# Side-chain edits in a minibinder directed at Cmr5

A surface that mixes hydrocarbon with charge poses a double problem for a binder, which must cover nonpolar groups without cutting charged groups or backbone amides off from hydrogen-bonding partners. The surface studied here belongs to the CRISPR type III-B/RAMP module-associated protein Cmr5 from Pseudomonadota, whose sequence as shown may be a single domain. Every structure and binding outcome below came from computation, not experiment.

Target sequence: MQMEEYELASASRRADVEMLLSGGNPRTTAAVHLGGVAVECKLKALIAEYHEIDAWEECSRRKKDPRLGQPIPRPGHGLFAAIKLMDTVYRKAKADPMFLSHLDRVMHPAGATSLDFIELRYVASELDRNALSSWQQSFRYVVNWLIKNKGS

Starting 92-residue minibinder: MSAREQVIKAVEALARKKPTKASVRKARKTFEELESWLRETNPDLGDRLADQFARIDFRIDQYLDDDDDNDPELVARIKASYRELLAFFRKQ

Computed backbone of the complex, before any changes:
Amino acid sequence: MQMEEYELASASRRADVEMLLSGGNPRTTAAVHLGGVAVECKLKALIAEYHEIDAWEECSRRKKDPRLGQPIPRPGHGLFAAIKLMDTVYRKAKADPMFLSHLDRVMHPAGATSLDFIELRYVASELDRNALSSWQQSFRYVVNWLIKNKGS
Amino acid sequence: MSAREQVIKAVEALARKKPTKASVRKARKTFEELESWLRETNPDLGDRLADQFARIDFRIDQYLDDDDDNDPELVARIKASYRELLAFFRKQ
């Protein structure tokens, strides 16, 4: 998948979150799952921009850039691991405990030892209002933080 | 004893003790070794474990960067991170 496709996918997932939470019967578990996917896609786009990666399908064969000395791995679903691939963003994140707390809520929407956002695709139950409200605050914070603090 | 059981025992011991800068540096090294082993033997679990290690590594860096070895909030975050990691391993 191309770098620009991840950016568009992230925006599309954010629109899905808004639609799923609107109206009188919100679909909270799906919204929280897709919100995590939106952040994952944004991080993939940022990593590709940061390291000047055109397409990861080619880089999954470990193409080396002489300036970098090592191929940049295609990140998985891990949001914390993805940030560590961008040294400038990593340094900003470790200096910001508020961001790390909100990222943790996006990664683990029901609490620090709960299922991650990917595992929610197998969960039928909905979040309670307090868990949803806390997640929404964290999701907005993380998205805004990533836009503001993208690396160079 | 399996490598998984060895790491669970090591993390349990870390979780019982008050963190020190020396012990968290040693813990980081142990986590890097476990990640490397797991990526060879179970790549999907290795990827999920790498995110758990990255998560705790942020908290370790915050603790190591602070001049106060005994800041109660940072010590509590390290201890909580060990317990969270144990919960992850025990489910696997």

In the starting model, binder helix 3 lay across a site that included target F80, K84, K94 and D104, while helix 4 reached the target loop carrying A112 and T113. A script chose the edits, all of them in the binder. Each variant was made from, and compared with, the best design up to that point, called the incumbent.

## 1. R55Y+Q62G

Both edits fell in helix 3. Binder R55 had rested against target F80, formed a salt bridge with D104 and hydrogen-bonded to the A112 backbone, while binder Q62 had hydrogen-bonded to the backbone of target K94.

The pair was predicted to be severely damaging, and the starting design remained the incumbent. The variant could not be placed reliably on the target. Tyrosine lacks the charge to pair with D104, and glycine removes a side chain and tends to loosen a helix, so either edit could have contributed.

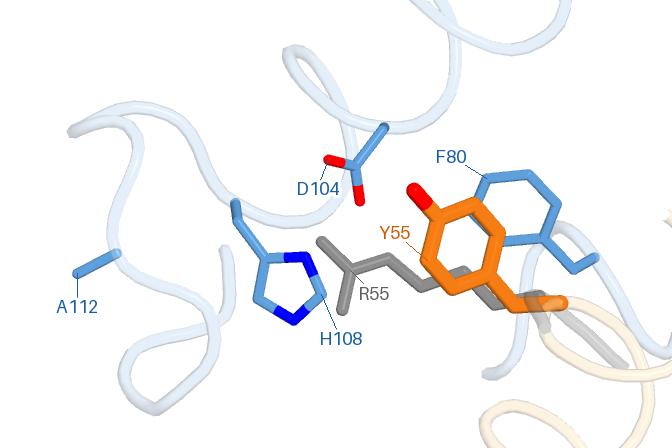
R55Y is shown with target F80, D104, H108 and A112; in close-ups, the old side chain is gray, the new one orange and the target's residues blue. In every panel, a dashed line is a polar contact in that particular model; the text goes by what most predictions agree on, which may be fewer bonds.

## 2. D47K

This edit reversed a charge in helix 3, where binder D47 had only grazed target G76 and H77.

Predicted affinity was lower, and the edit was dropped. K47 made no lasting contact with the target. So marginal a lost contact explained little, although the charge reversal may have been unfavorable at longer range.

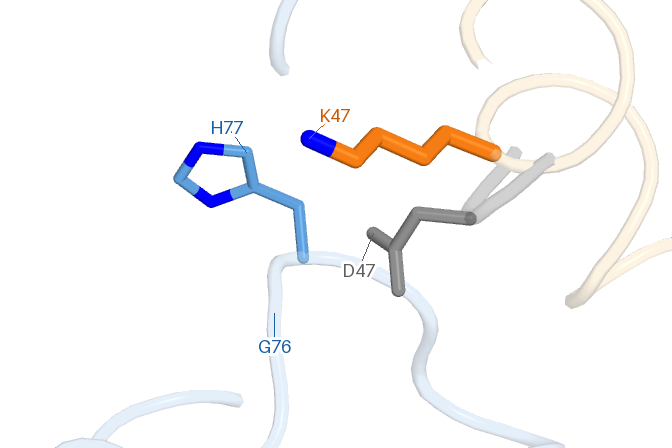
D47K is shown with target G76 and H77.

## 3. D51L+F58H+R59N+E84L

In helix 3, binder D51 had lain against target G78 and F80 and hydrogen-bonded to the backbone of L79, F80 and A81. Binder F58 had nestled among target F80, I83, K84, Y90, A93, K94 and L100, whereas R59 had no stable partner. In helix 4, binder E84 had leaned on target A112 and T113.

The combination was expected to reduce affinity sharply and was discarded. No trustworthy binding geometry emerged. Leucine cannot make side-chain hydrogen bonds, and histidine is smaller and more polar than phenylalanine, making D51L and F58H plausible but unproven causes.

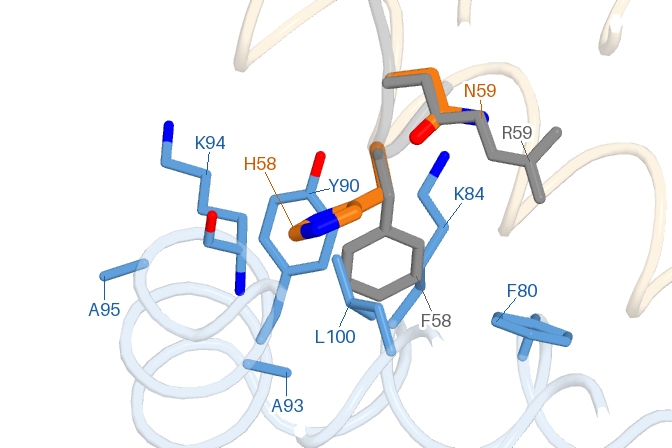
F58H and R59N are shown with target F80, K84, Y90, A93, K94, A95 and L100, with the variant laid onto the earlier design's pose.

## 4. R39A

Binder R39, in helix 2, had no persistent contact with the target before it was shortened to alanine.

The edit was predicted to be deleterious, leaving the incumbent unchanged. A39 was likewise out of contact, so the interface offered no explanation.

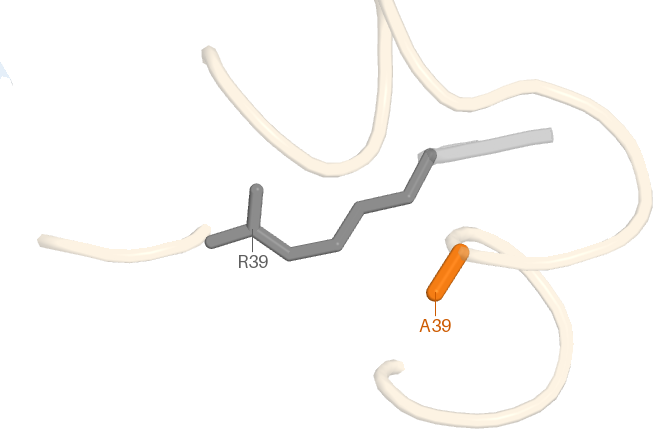
R39A is shown with no target residue near enough to draw.

## 5. R39A+E40K+R59F+E84I

Binder R39 and E40 in helix 2, and R59 in helix 3, had all lacked stable target partners. Binder E84 in helix 4 had rested against target A112 and T113.

This set was predicted to be advantageous, and all four edits entered the new incumbent. F59 now lay against target F80 and D104, I84 lightly brushed H108, A112 and T113, and A39 and K40 stayed out of contact. Binder R55 gained contact with target H108, and Q62 with P97 and L100. Binder D61 lost its hydrogen bond to target Y90, and D65 its salt bridge with K94.

Extra nonpolar cover over F80 was a plausible source of the gain, but no single edit could be credited. R39A, unfavorable alone in the prediction, may simply have been carried along.

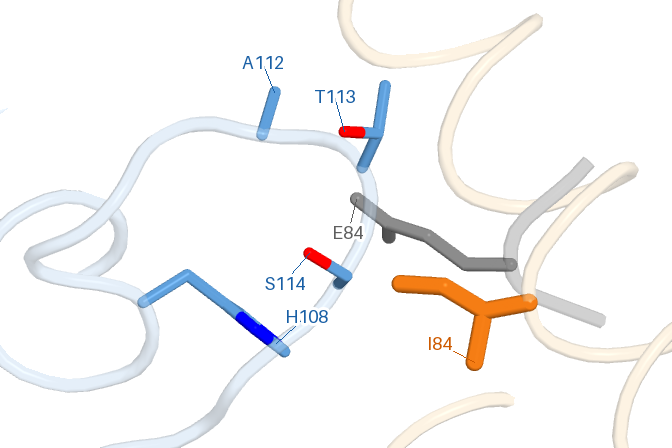
E84I is shown with target H108, A112, T113 and S114, with the old binder laid onto the new pose.

## 6. E73D+I84V

These edits each removed a carbon from a helix 4 side chain. Binder E73 had made glancing contact with target S101, as had I84 with H108, A112 and T113.

The variant was predicted to be neutral and was not adopted. Neither shorter residue held a target contact, and binder D51 no longer lay against target A81. These light contacts apparently contributed little.

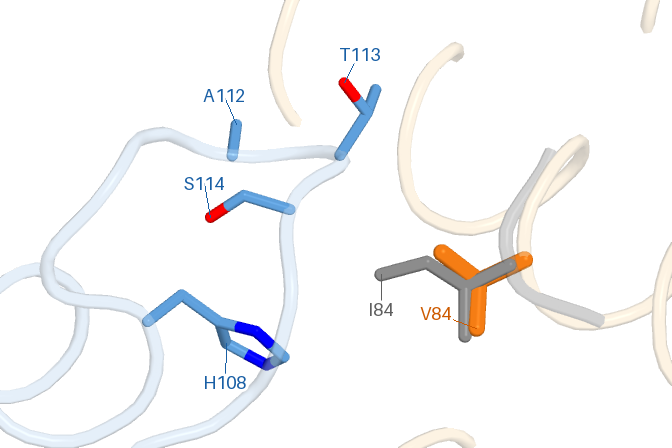
I84V is shown with target H108, A112, T113 and S114.

## 7. S23T+R77K

Binder S23 in helix 2 had no regular target partner. Binder R77 in helix 4 had lain against target S101 and D104, with a hydrogen bond to the former and a salt bridge to the latter.

Predicted affinity was essentially unchanged, so the incumbent stood. T23 made no contact, and K77 kept only the salt bridge. Also lost were the contacts of binder D51 with target A81 and of binder A80 with target A112, along with the hydrogen bond from R55 to the A112 backbone. A positive charge near D104 may have mattered more than the particular group carrying it.

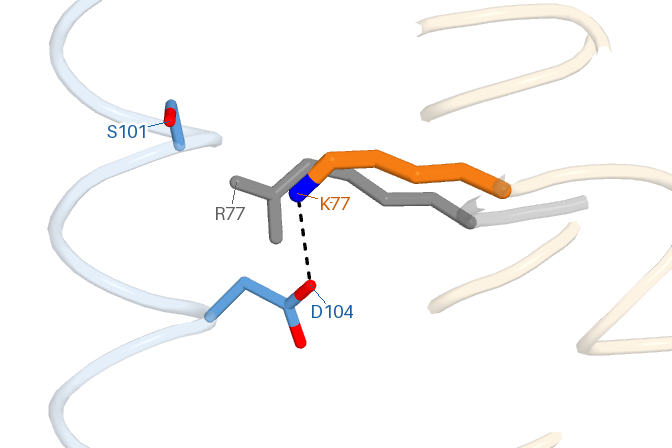
R77K is shown with target S101 and D104.

## 8. D65N

This edit neutralized binder D65 in helix 3, which had no lasting target contact in the incumbent.

It was predicted to be tolerated but was not retained. N65 was also unengaged. Binder D61 lost its salt bridge and close contact with target K94, and binder A80 parted from target T113, suggesting that these interactions were dispensable here.

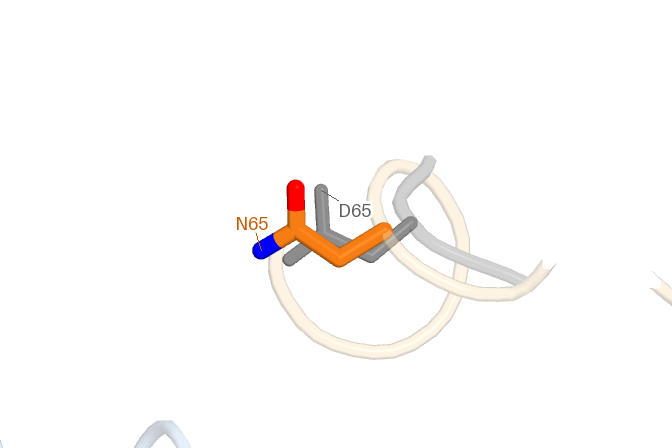
D65N is shown with no target residue within drawing range.

## 9. R55V+F59M

The two residues sat a turn apart in helix 3. Binder R55 had contacted target F80 and H108, paired with D104 and hydrogen-bonded to the A112 backbone, while binder F59 had covered F80 and D104.

Predicted affinity was far lower, and the variant was rejected. V55 retained only the F80 contact, M59 held none, and binder R77 lost its interactions with target S101 and D104. D104 was thus deprived of both arginine partners while F80 lost aromatic cover. Both losses could have been costly, and their shares could not be separated.

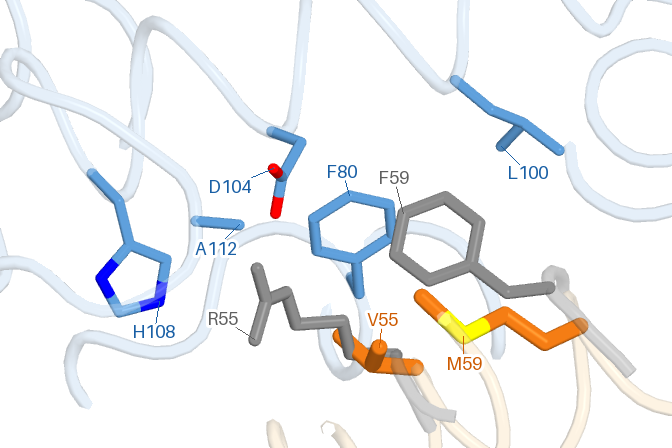
R55V and F59M are shown with target F80, L100, D104, H108 and A112.

## 10. D51N

Binder D51 in helix 3 had sat against target G78, F80 and A81, hydrogen-bonding to the backbone of L79, F80 and A81.

The amide was predicted to be neutral, and the incumbent kept its aspartate. N51 preserved the backbone hydrogen bonds and lay against G78, F80 and M107. These bonds fell at the start of a target helix, where backbone NH groups typically need acceptors. A compact acceptor therefore appeared sufficient, with or without a charge.

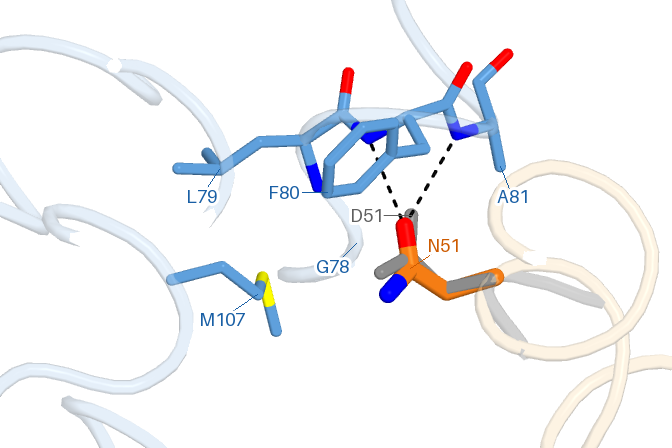
D51N is shown with target G78, L79, F80, A81 and M107.

## 11. A50V+R55W

Both helix 3 side chains were enlarged. Binder A50 had just reached target A81, and R55 had engaged target F80, D104, H108 and A112.

A large reduction in affinity was expected, and neither edit was kept. The modelled complex was too uncertain to yield contacts. Tryptophan could not reproduce the salt bridge to D104 and may have been too bulky, though crowding by V50 could not be excluded.

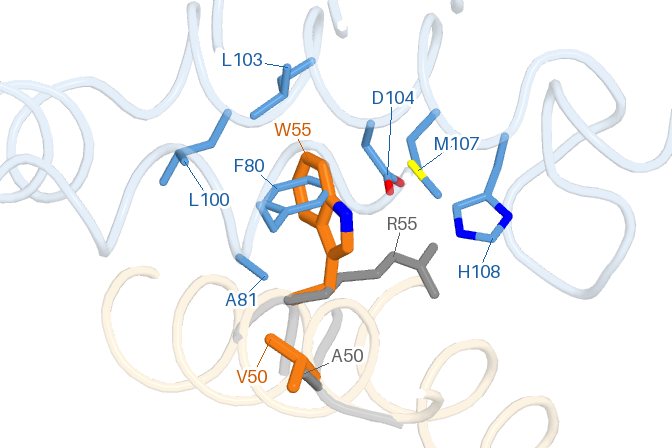
R55W and A50V are shown with target F80, A81, L100, L103, D104, M107 and H108, with the variant laid onto the earlier design's pose.

## 12. R55F+F58Q

In helix 3, binder R55 had spanned target F80 and D104, and binder F58 had occupied the patch bounded by target F80, I83, Y90 and L100.

The variant was predicted to be strongly deleterious and was set aside. It found no dependable placement on the target. The edits put a nonpolar ring where a charge had been paired and a polar amide where a ring had been buried, and either mismatch might have been responsible.

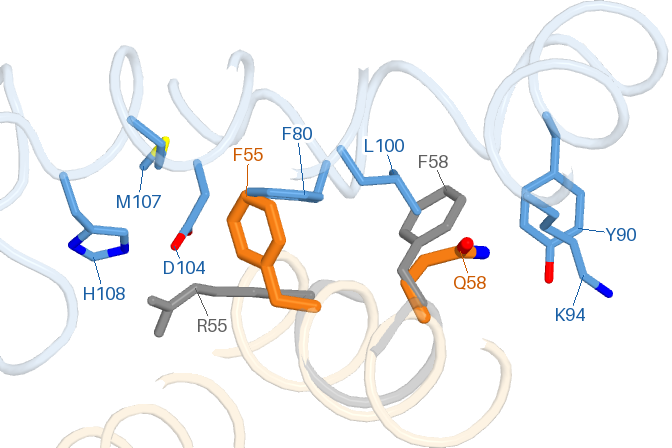
F58Q and R55F are shown with target F80, Y90, K94, L100, D104, M107 and H108, with the variant laid onto the earlier design's pose.

## 13. Q62R

Binder Q62 in helix 3 had rested against target P97 and L100.

Arginine here was expected to reduce affinity and was not carried forward. R62 kept the P97 contact but lost L100. Poorer nonpolar packing, perhaps with repulsion from nearby target K94, was a likely reason.

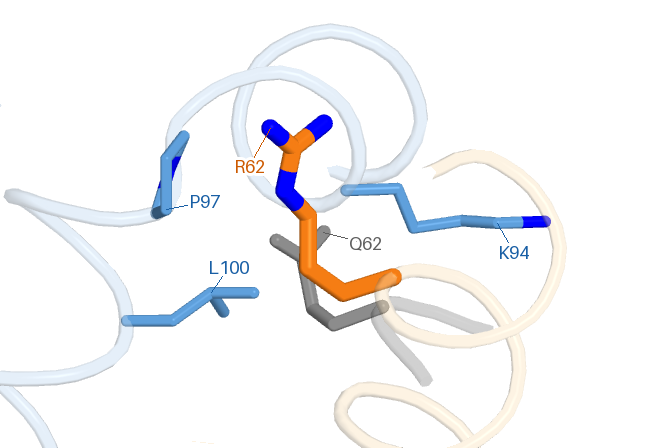
Q62R is shown with target K94, P97 and L100.

## 14. Q52N+R55W+E73R+R77G

Binder Q52 in helix 3 had skimmed target H108, and E73 in helix 4 had skimmed target S101. Binder R55 and R77 had each formed a salt bridge with target D104, alongside their other contacts.

Together the edits were predicted to be highly damaging, and the incumbent was retained. No reliable complex was obtained. Removing both partners of D104 was a plausible cause, and glycine may also have weakened helix 4.

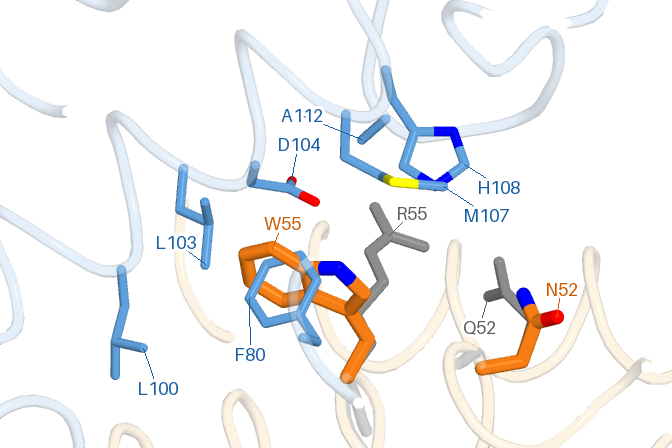
R55W and Q52N are shown with target F80, L100, L103, D104, M107, H108 and A112, with the variant laid onto the earlier design's pose.

## 15. S36K

This edit added a positive charge to helix 2, where binder S36 had not engaged the target.

Predicted affinity stayed about level, and the edit was not adopted. K36 found no partner either, consistent with a position outside the interface. Binder D51 lost its contact with target A81 at no evident cost.

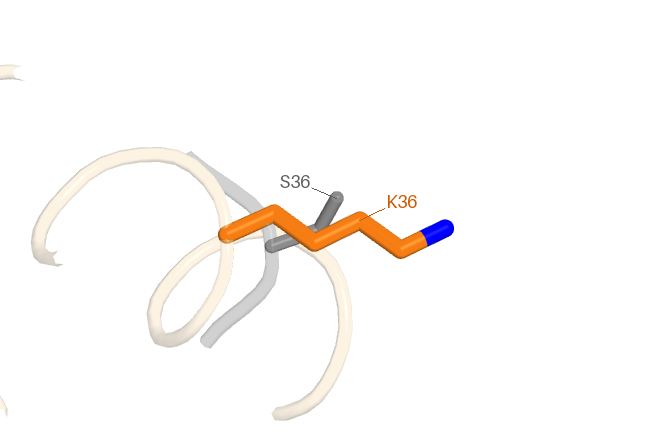
S36K is shown with no target residue close enough to include.

## 16. E32D+A80G

Binder E32 in helix 2 had no stable target contact, whereas binder A80 in helix 4 had pressed against target A112 and T113.

The pair was predicted to be beneficial and became part of the incumbent. D32 remained out of contact, and G80 only brushed the loop. Binder F59 gained contact with target L100, while D61 no longer lay against K94. Removing the methyl group may have let the helices settle differently, but the two edits were not tested separately.

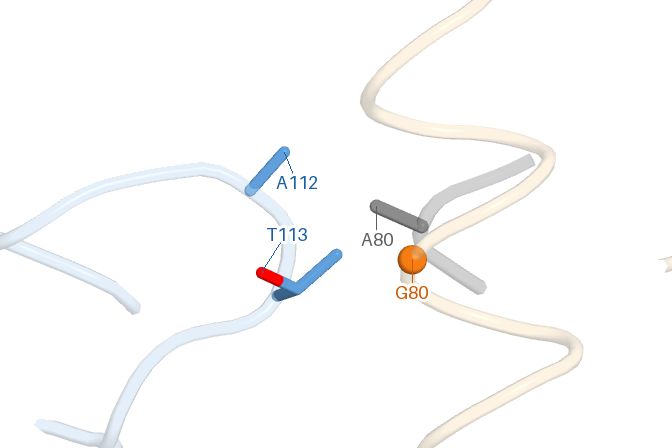
A80G is shown with target A112 and T113.

## 17. D66F

Binder D66 in helix 3 had made no persistent contact with the target.

Phenylalanine was expected to enhance affinity, and this variant became the incumbent. F66 lay against target A95 and P97. Because the edit was made alone, the predicted gain could be assigned to it, probably through burial of nonpolar surface that the aspartate had left unused.

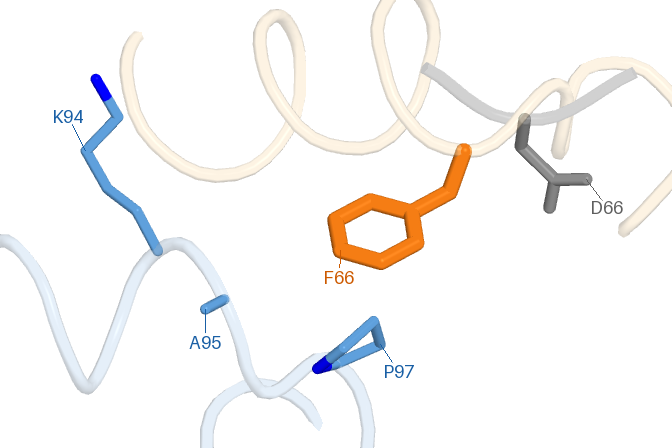
D66F is shown with target K94, A95 and P97.

## The best design

Variant 17 was the best overall, with a confidently modelled interface and a predicted affinity far above that of the starting design. It carried E32D+R39A+E40K+R59F+D66F+A80G+E84I.

Final sequence: MSAREQVIKAVEALARKKPTKASVRKARKTFDELESWLAKTNPDLGDRLADQFARIDFFIDQYLDFDDDNDPELVARIKGSYRILLAFFRKQ

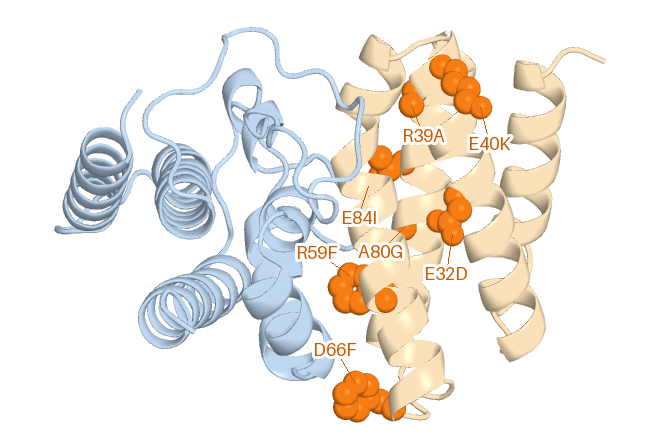
The whole final complex is shown with the target pale blue, the binder pale orange and the side chains that differ from the start as orange spheres.

## What the predictions favored at this site

The predictions favored a row of aromatic residues along binder helix 3: F58 in the patch around target F80, I83, Y90 and L100, F59 over F80 and L100, and F66 against A95 and P97. Only F66 was tested in isolation.

Around this row, they favored matched polar groups. Binder position 51 suited a compact acceptor, aspartate or asparagine, for the backbone of target L79 to A81. Target D104 was best served by arginine at binder position 55 and by arginine or lysine at 77. Binder D57 and D61 paired with target K84 and K94 in the final model, although the latter bridge appeared dispensable. Facing the target A112 and T113 loop, the best design had glycine at binder position 80 and isoleucine at 84, where valine also seemed acceptable.

The predictions disfavored lysine at binder position 47 and arginine at 62. Every variant that replaced R55 with an uncharged residue, or F58 with a polar one, had much lower predicted affinity. Although each also carried other edits, the pattern favored preserving that pair and adding nonpolar contact beside it.